Client: Which surface of the target does this nanobody cover?

Consultant: It covers a patch of strands and adjoining loops on chloroplast translation initiation factor IF-1, where hydrophobic side chains lie among polar ones. Every structure and binding outcome here is computed, not measured.

Client: The target sequence is: MKKQNLIDMEGTVTESLPNATFRACLDNGCQVLTHISGRMRRSYIRILPGDRVRVELSPYDLTKGRIIYRLRSRHTNNSQ

The starting nanobody is: EVQLVESGGGLVQTGGSLRLSCTASGSISSFGIMGWYRQVPGTQYELVAGIFSDGVTFYEDSVKGRFTISRDNAKNTLYLQMNSLKPEDTGMYYCAGVLIGAIVQSWGQGTQVTVSS

Backbone model:
């Protein structure tokens, strides 16, 4: 079975949702429902509305994705 | 709902070319992301190529260099130019896209591409 290529795009988190999920607005204006990557969860990275993030989009549903990096936070107390 | 309609599929010999077209019922410029998927018989769907609203493109490795995705806002059409076709490119090809602000991905009905040896 052939592995699907993933698509990355930058966006801004607009809303925190239950169970470590977040709504983000991608730079092209599309809304996506995201969850944080396992790596970010293990690193205790907090995601807040206003944060800039890199999102891997699902090849099956381009409205769904996974946050893989926090690029810039609104809050200065955050570490990468 | 936004409708996407594919055309341009057909039967072609190995090494040949086809151009697929996808026309939207609304303005194609309102899509933040558009792409082409295919389902080769006996396999799962795979994303073949995509294009963001800013023009950045992406391709599945097996088609890179042979396929070109493009769009023409004046004709309200997304294209997939398929060159150097191989039998493994055989499958049903679907146009898909996400309108800016939308929460679901729209799909077309598909167009069959068959590449003979």
């Amino acid at each position: 079975m052939k592995k699907q290529n993933l698509i990355d795009m930058e966006g801004t988190v607009t809303e925190s949702l239950p169970n470590a999920t977040f709504r983000a607005c991608l730079d092209n204006g599309c809304q996506v429902l995201t969850h944080i990557s396992g790596r970010m969860r293990r690193s205790y990275i907090r995601i807040l509305p206003g944060d800039r993030v890199r999102v891997e989009l699902s090849p099956y549903d381009l409205t769904k994705g996974r946050i893989i990096y926090r690029l810039r936070s609104r809050h200065t107390n955050n570490s990468q | 709902e936004v409708q996407l309609v594919e055309s341009g599929g057909g039967l072609v010999q190995t090494g040949g070319s086809l151009r697929l077209s996808c026309t939207a019922s609304g303005s194609i410029s309102s899509f933040g992301i558009m792409g082409w998927y295919r389902q080769v018989p006996g396999t799962q769907y795979e994303l073949v190529a995509g294009i963001f609203s800013d023009g950045v493109t992406f391709y599945e490795d097996s088609v890179k260099g042979r396929f070109t995705i493009s769009r023409d806002n004046a004709k309200n059409t997304l294209y997939l130019q398929m060159n150097s076709l191989k039998p493994e490119d055989t499958g049903m090809y679907y146009c898909a896209g996400v309108l800016i602000g939308a929460i679901v991905q729209s799909w077309g009905q598909g167009t069959q591409v068959t590449v003979s040896s």

Numbering runs sequentially along each chain, not by an antibody scheme. What happens with binder swaps I33->F + F58->L?

Consultant: The predicted effect is strongly negative. In the parent sequence, meaning the best design so far, CDR1 residue I33 rests against target L62 and CDR2 residue F58 against target I7. The variant has no reliable binding pose, and neither swap can be blamed separately. A variant's swaps carry forward only if it improves on the parent.

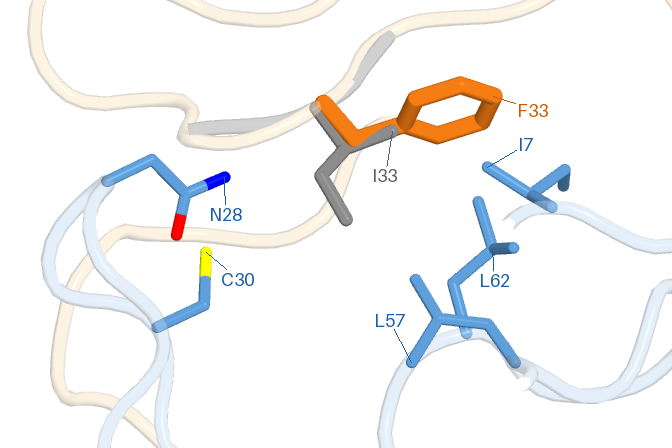
I33->F is overlaid on the parent's pose near target I7, C30 and L62, with the old side chain gray, the new one orange and target residues blue. Each close-up shows one of several predicted models, with close polar atoms joined by dashes; the description keeps to bonds found in a majority of the models.

Client: What about F58->W + Y59->G + I103->Y?

Consultant: This is predicted to be beneficial and becomes the parent sequence. The broader ring of W58 spans target N5, L6 and I7, where phenylalanine covers only I7. In CDR3, I103 merely grazes target T63, whereas Y103 lies against target R23 and Q31. Position 59 loses its backbone hydrogen bond to target N5, while framework L47 gains one to the backbone of target P59. Wider aromatic coverage plausibly helps, but the credit belongs to the set.

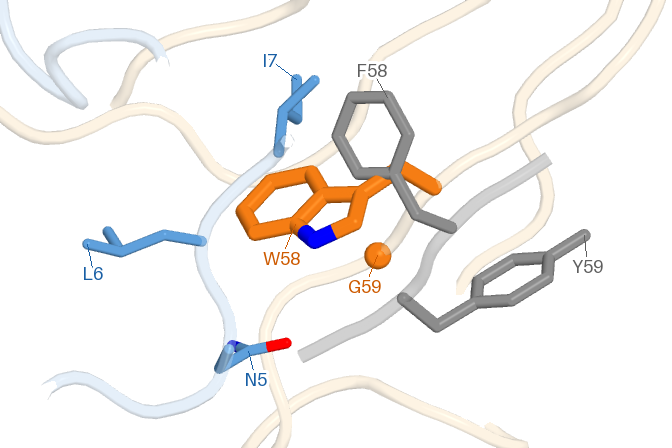
F58->W and Y59->G are shown beside target N5, L6 and I7.

Client: How does G101->S fare?

Consultant: It is expected to be a weaker binder. This CDR3 glycine brushes target G29 and Q31, and serine brushes only Q31. Binder Y103 gains a hydrogen bond to target Q31 and contact with V32, but the backbone bonds from binder G32 and L47 disappear, as does binder V98's contact with target C30. Glycine may permit a loop shape that seats the other residues better.

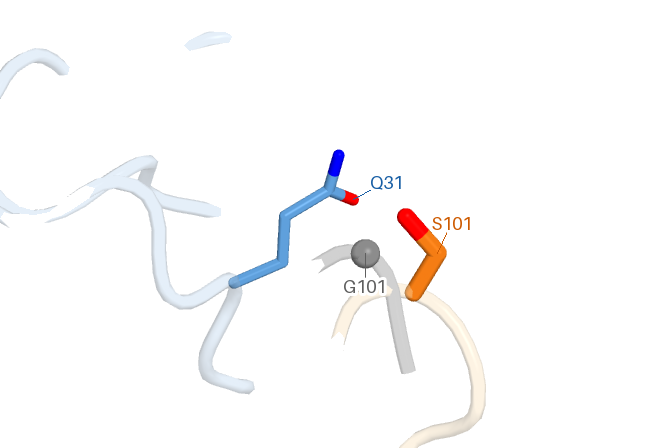
G101->S is shown beside target Q31.

Client: And G32->P + I33->V + I100->P?

Consultant: That is predicted to be highly deleterious. In the parent, G32 hydrogen-bonds through its backbone to target N28, I33 meets target C30 and L62, and I100 covers target G29. The variant cannot be placed with confidence. Proline restricts the backbone and removes its amide hydrogen, so it could distort either CDR1 or CDR3.

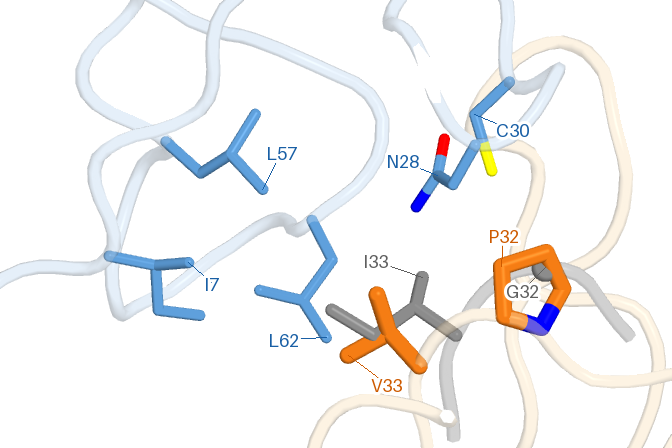
I33->V and G32->P appear near target N28, C30 and L62.

Client: What does V98->N do?

Consultant: Its predicted effect is negative. In CDR3, V98 nestles against target C30, L62 and T63. Asparagine keeps only L62 and hydrogen-bonds to its backbone, while binder Q105 loses its own bond to that backbone and binder L47 its bond to target P59. The new polar contact seems a poor exchange for hydrophobic packing.

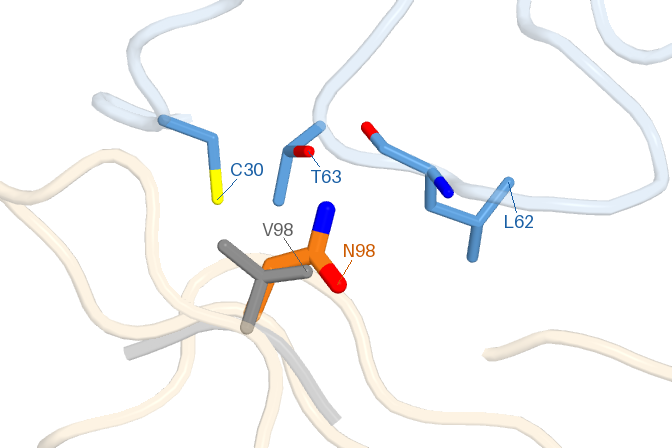
V98->N is shown with target C30, L62 and T63.

Client: What about Y103->F?

Consultant: Weaker binding is predicted. Phenylalanine keeps tyrosine's contacts with target R23 and Q31 and even adds target V32, so the contacts don't explain the decline. The missing hydroxyl may suit these polar neighbors, but that is an inference.

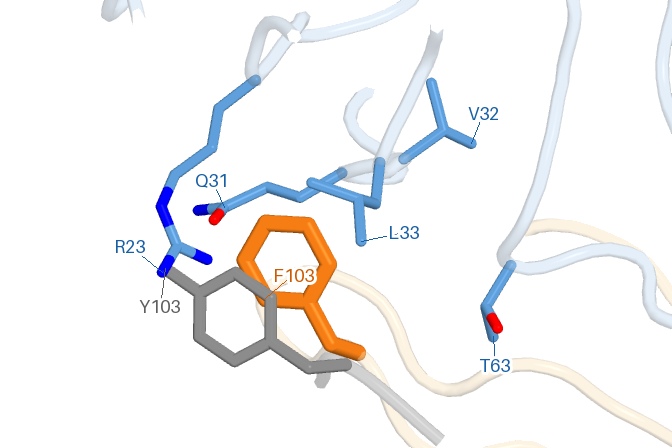
Y103->F appears beside target R23, Q31 and V32.

Client: And F52->Y?

Consultant: The swap is predicted to be deleterious. F52 in CDR2 sits against the hydrophobic target residues I7 and M9, and with tyrosine no dependable pose emerges. The added hydroxyl may be too polar or too bulky for that spot.

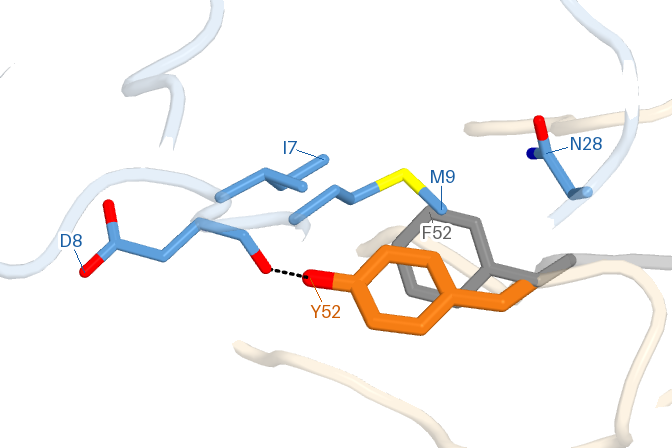
F52->Y is shown near target I7, D8, M9 and N28.

Client: How about V98->I + I100->L?

Consultant: This variant is expected to bind more weakly. The parent's V98 fits against target C30, L62 and T63, and its I100 against target G29, but the variant's placement is uncertain. Both swaps preserve hydrophobic character, which suggests that size or shape matters at one or both positions.

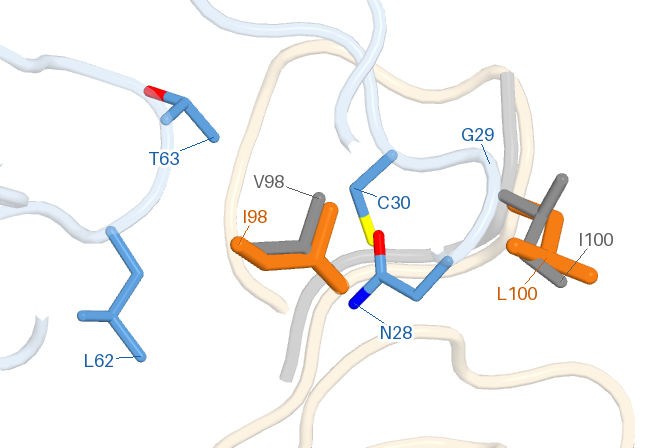
V98->I and I100->L appear with target G29, C30, L62 and T63.

Client: What comes of W58->I + Y103->Q?

Consultant: The predicted effect is negative. The pair removes the ring lying across target N5, L6 and I7 and the ring against target R23 and Q31, leaving no trustworthy pose. That fits a role for broad aromatic surfaces, without showing which matters more.

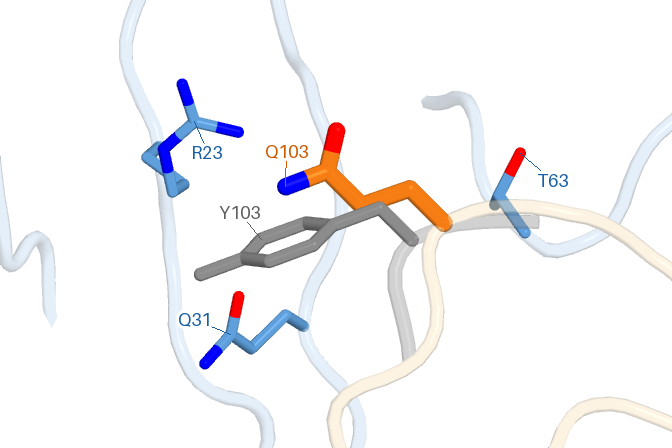
Y103->Q is shown near target R23, Q31 and T63.

Client: And Q105->H?

Consultant: It is expected to be a much weaker binder. Q105 in CDR3 leans on target L62 and hydrogen-bonds to its backbone. With histidine, the complex is not confidently modelled. Perhaps a rigid ring cannot fit where a flexible, unbranched chain does.

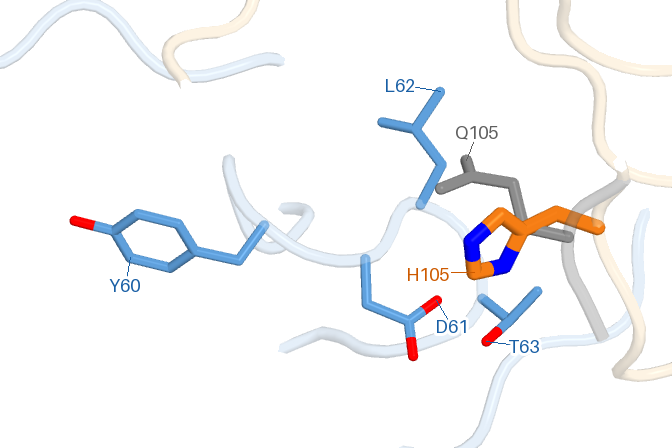
Q105->H appears beside target Y60, D61, L62 and T63.

Client: What about I33->Y + Y103->M + V104->S?

Consultant: Together they are predicted to be deleterious. In the parent, I33 contacts target C30 and L62, Y103 contacts target R23 and Q31, and V104 skims target T63. The variant has no convincing pose to compare. Crowding at 33 and loss of the ring at 103 are both possible causes.

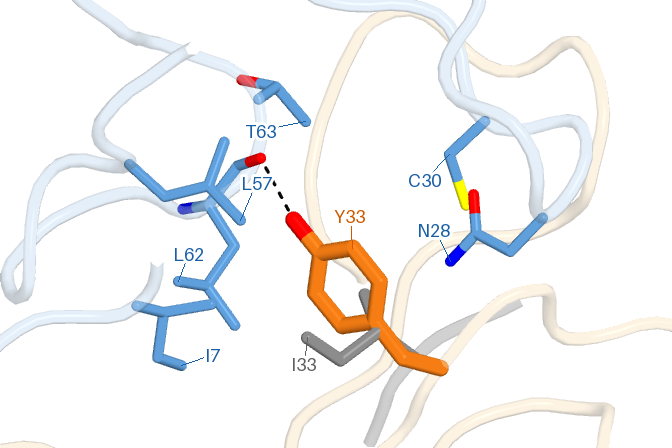
I33->Y is shown among target I7, N28, C30 and L62.

Client: How does I100->M + Y103->N turn out?

Consultant: The prediction is for weaker binding. M100 only brushes target N28 and G29, where isoleucine sits firmly on G29. N103 makes a backbone hydrogen bond to target T63 but gives up target R23 and Q31, and binder L47 loses its bond to target P59. The lost packing probably outweighs the new bond.

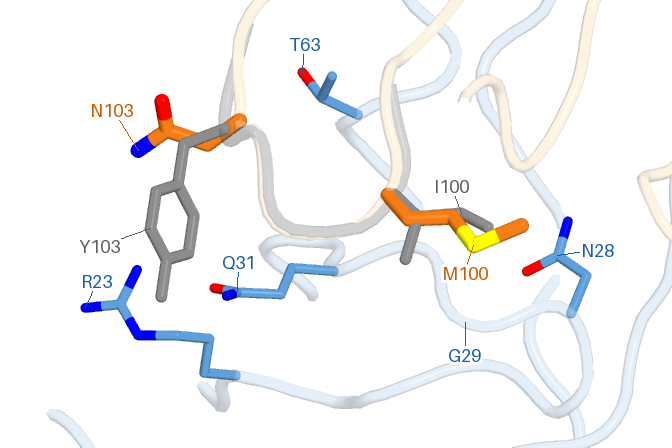
Y103->N and I100->M appear with target R23, G29, Q31 and T63.

Client: What does I33->V do alone?

Consultant: Its predicted effect is negative. Isoleucine reaches both target C30 and L62, while valine, one carbon smaller, keeps only L62. That extra reach appears useful in this parent.

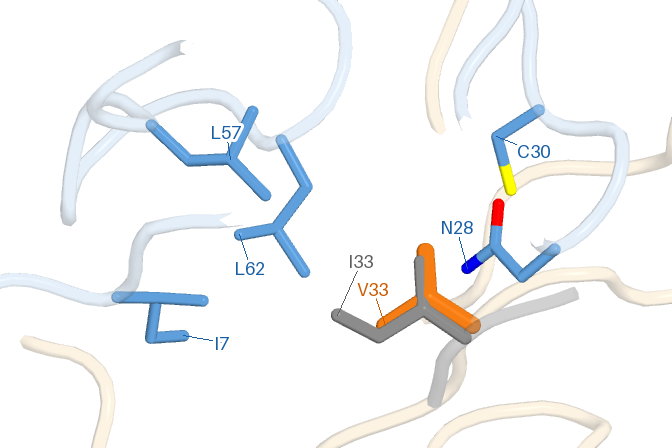
I33->V is shown near target C30 and L62.

Client: And W58->D + G101->Y + V104->L?

Consultant: Far weaker binding is expected. Aspartate puts a small, charged group where tryptophan covers target N5, L6 and I7. The other swaps add bulk where the parent lightly touches target G29, Q31 and T63. Any of these could contribute, and without a reliable pose the cause stays open.

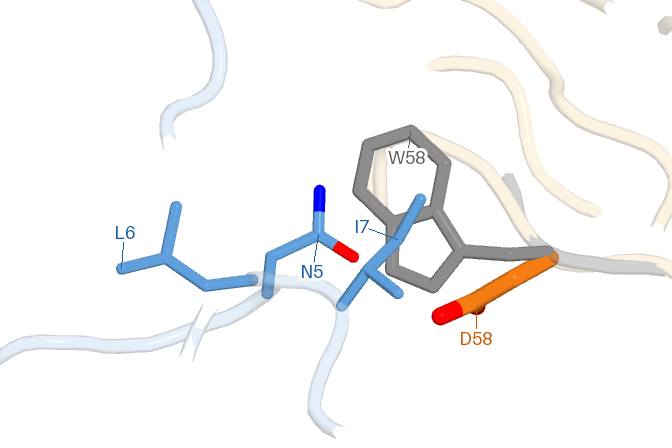
W58->D is overlaid on the parent's pose beside target N5, L6 and I7.

Client: What about V104->Q?

Consultant: The predicted effect is strongly positive, and this becomes the parent sequence. Like valine, glutamine only grazes target T63, so its own contacts don't explain the gain. Elsewhere, framework Y37 regains a hydrogen bond to the backbone of target P59, binder F52 picks up target L57, and binder L47 loses its bond to P59. A polar residue here may help indirectly, by altering how CDR3 settles.

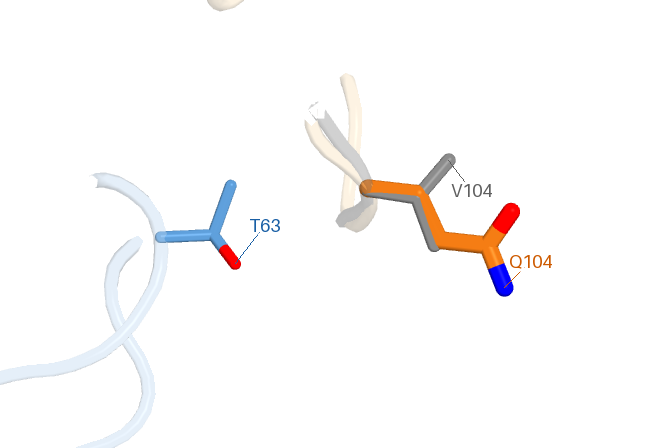
V104->Q is shown beside target T63.

Client: How does F52->V + Q105->M fare?

Consultant: It is expected to be a stronger binder and takes over as the parent sequence. V52 keeps target M9 but lets go of I7 and L57. M105 gives up the hydrogen bond to the backbone of target L62 and lies along target D61 and L62. Binder W58 gains contact with target L6, while binder I33 loses target L62 and binder Y37 loses target Y60. Methionine is flexible and unbranched like glutamine, which may be why it is accommodated where histidine fares badly, though neither swap here is tested alone.

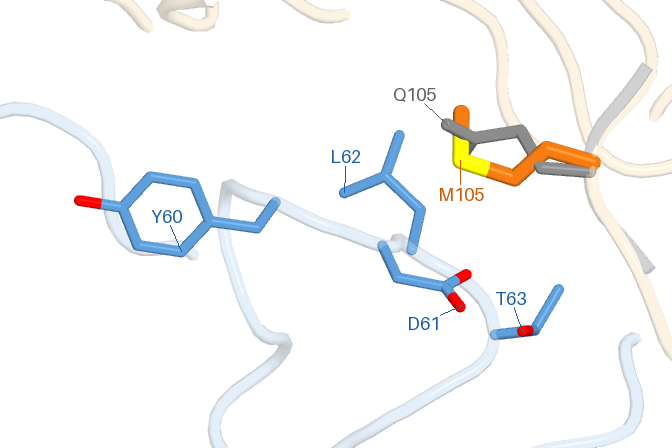
Q105->M appears with target Y60, D61, L62 and T63.

Client: And G32->V + Y103->F?

Consultant: The pair is predicted to be deleterious. Binder V32 keeps the backbone bond to target N28 and adds packing against N28, G29 and C30. F103 retains target R23 and Q31 and adds a backbone bond to target T63. Binder I33 and V52 also gain contacts, though binder I100 loses target G29. More contacts need not mean a better design. Since Y103->F is unfavorable alone in an earlier parent, G32->V is not necessarily at fault.

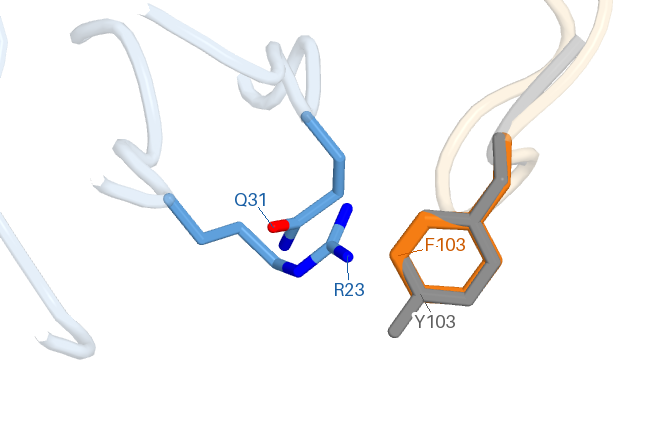
Y103->F is shown beside target R23 and Q31.

Client: Which design comes out best overall?

Consultant: The one carrying F52->V + F58->W + Y59->G + I103->Y + V104->Q + Q105->M. It is predicted to bind far better than the starting nanobody, and its interface is confidently modelled. Its sequence is: EVQLVESGGGLVQTGGSLRLSCTASGSISSFGIMGWYRQVPGTQYELVAGIVSDGVTWGEDSVKGRFTISRDNAKNTLYLQMNSLKPEDTGMYYCAGVLIGAYQMSWGQGTQVTVSS

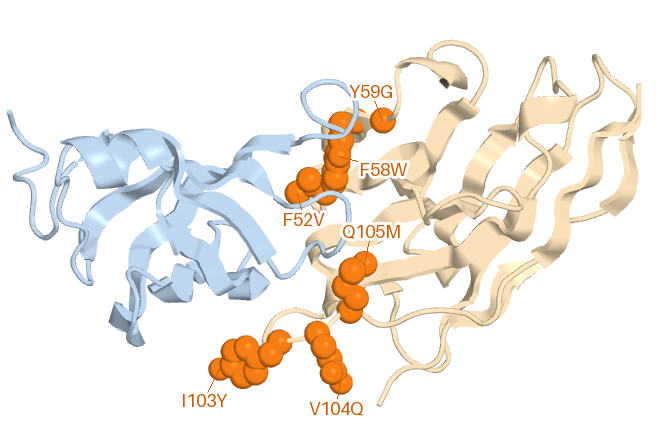
The whole final complex shows the target in pale blue and the binder in pale orange, with side chains that differ from the start as orange spheres.

Client: So what does this target want from a binder?

Consultant: The predictions favor closely fitted aliphatic side chains around target G29, C30, L62 and T63, supplied by binder I33, V98 and I100. They also favor two aromatics: tryptophan at 58 across target N5, L6 and I7, and tyrosine rather than phenylalanine at 103 against target R23 and Q31.

Binder position 52 does best with a nonpolar residue on target M9, and 105 with a flexible, unbranched chain along target L62, the best design pairing valine with methionine. Glycine is preferred at 101 and glutamine at 104, although both make little direct contact. Binder G32 anchors to target N28 through its backbone, and the framework contributes too, with Y37 and L47 on target P59 and Q44 on target Y60.

The predictions argue against shortening binder 33, making 98 polar, adding a hydroxyl to phenylalanine at 52 or placing histidine at 105. Prolines at 32 and 100, rings at 33 and nonaromatic residues at 58 also look unfavorable, though that evidence comes only from combined swaps.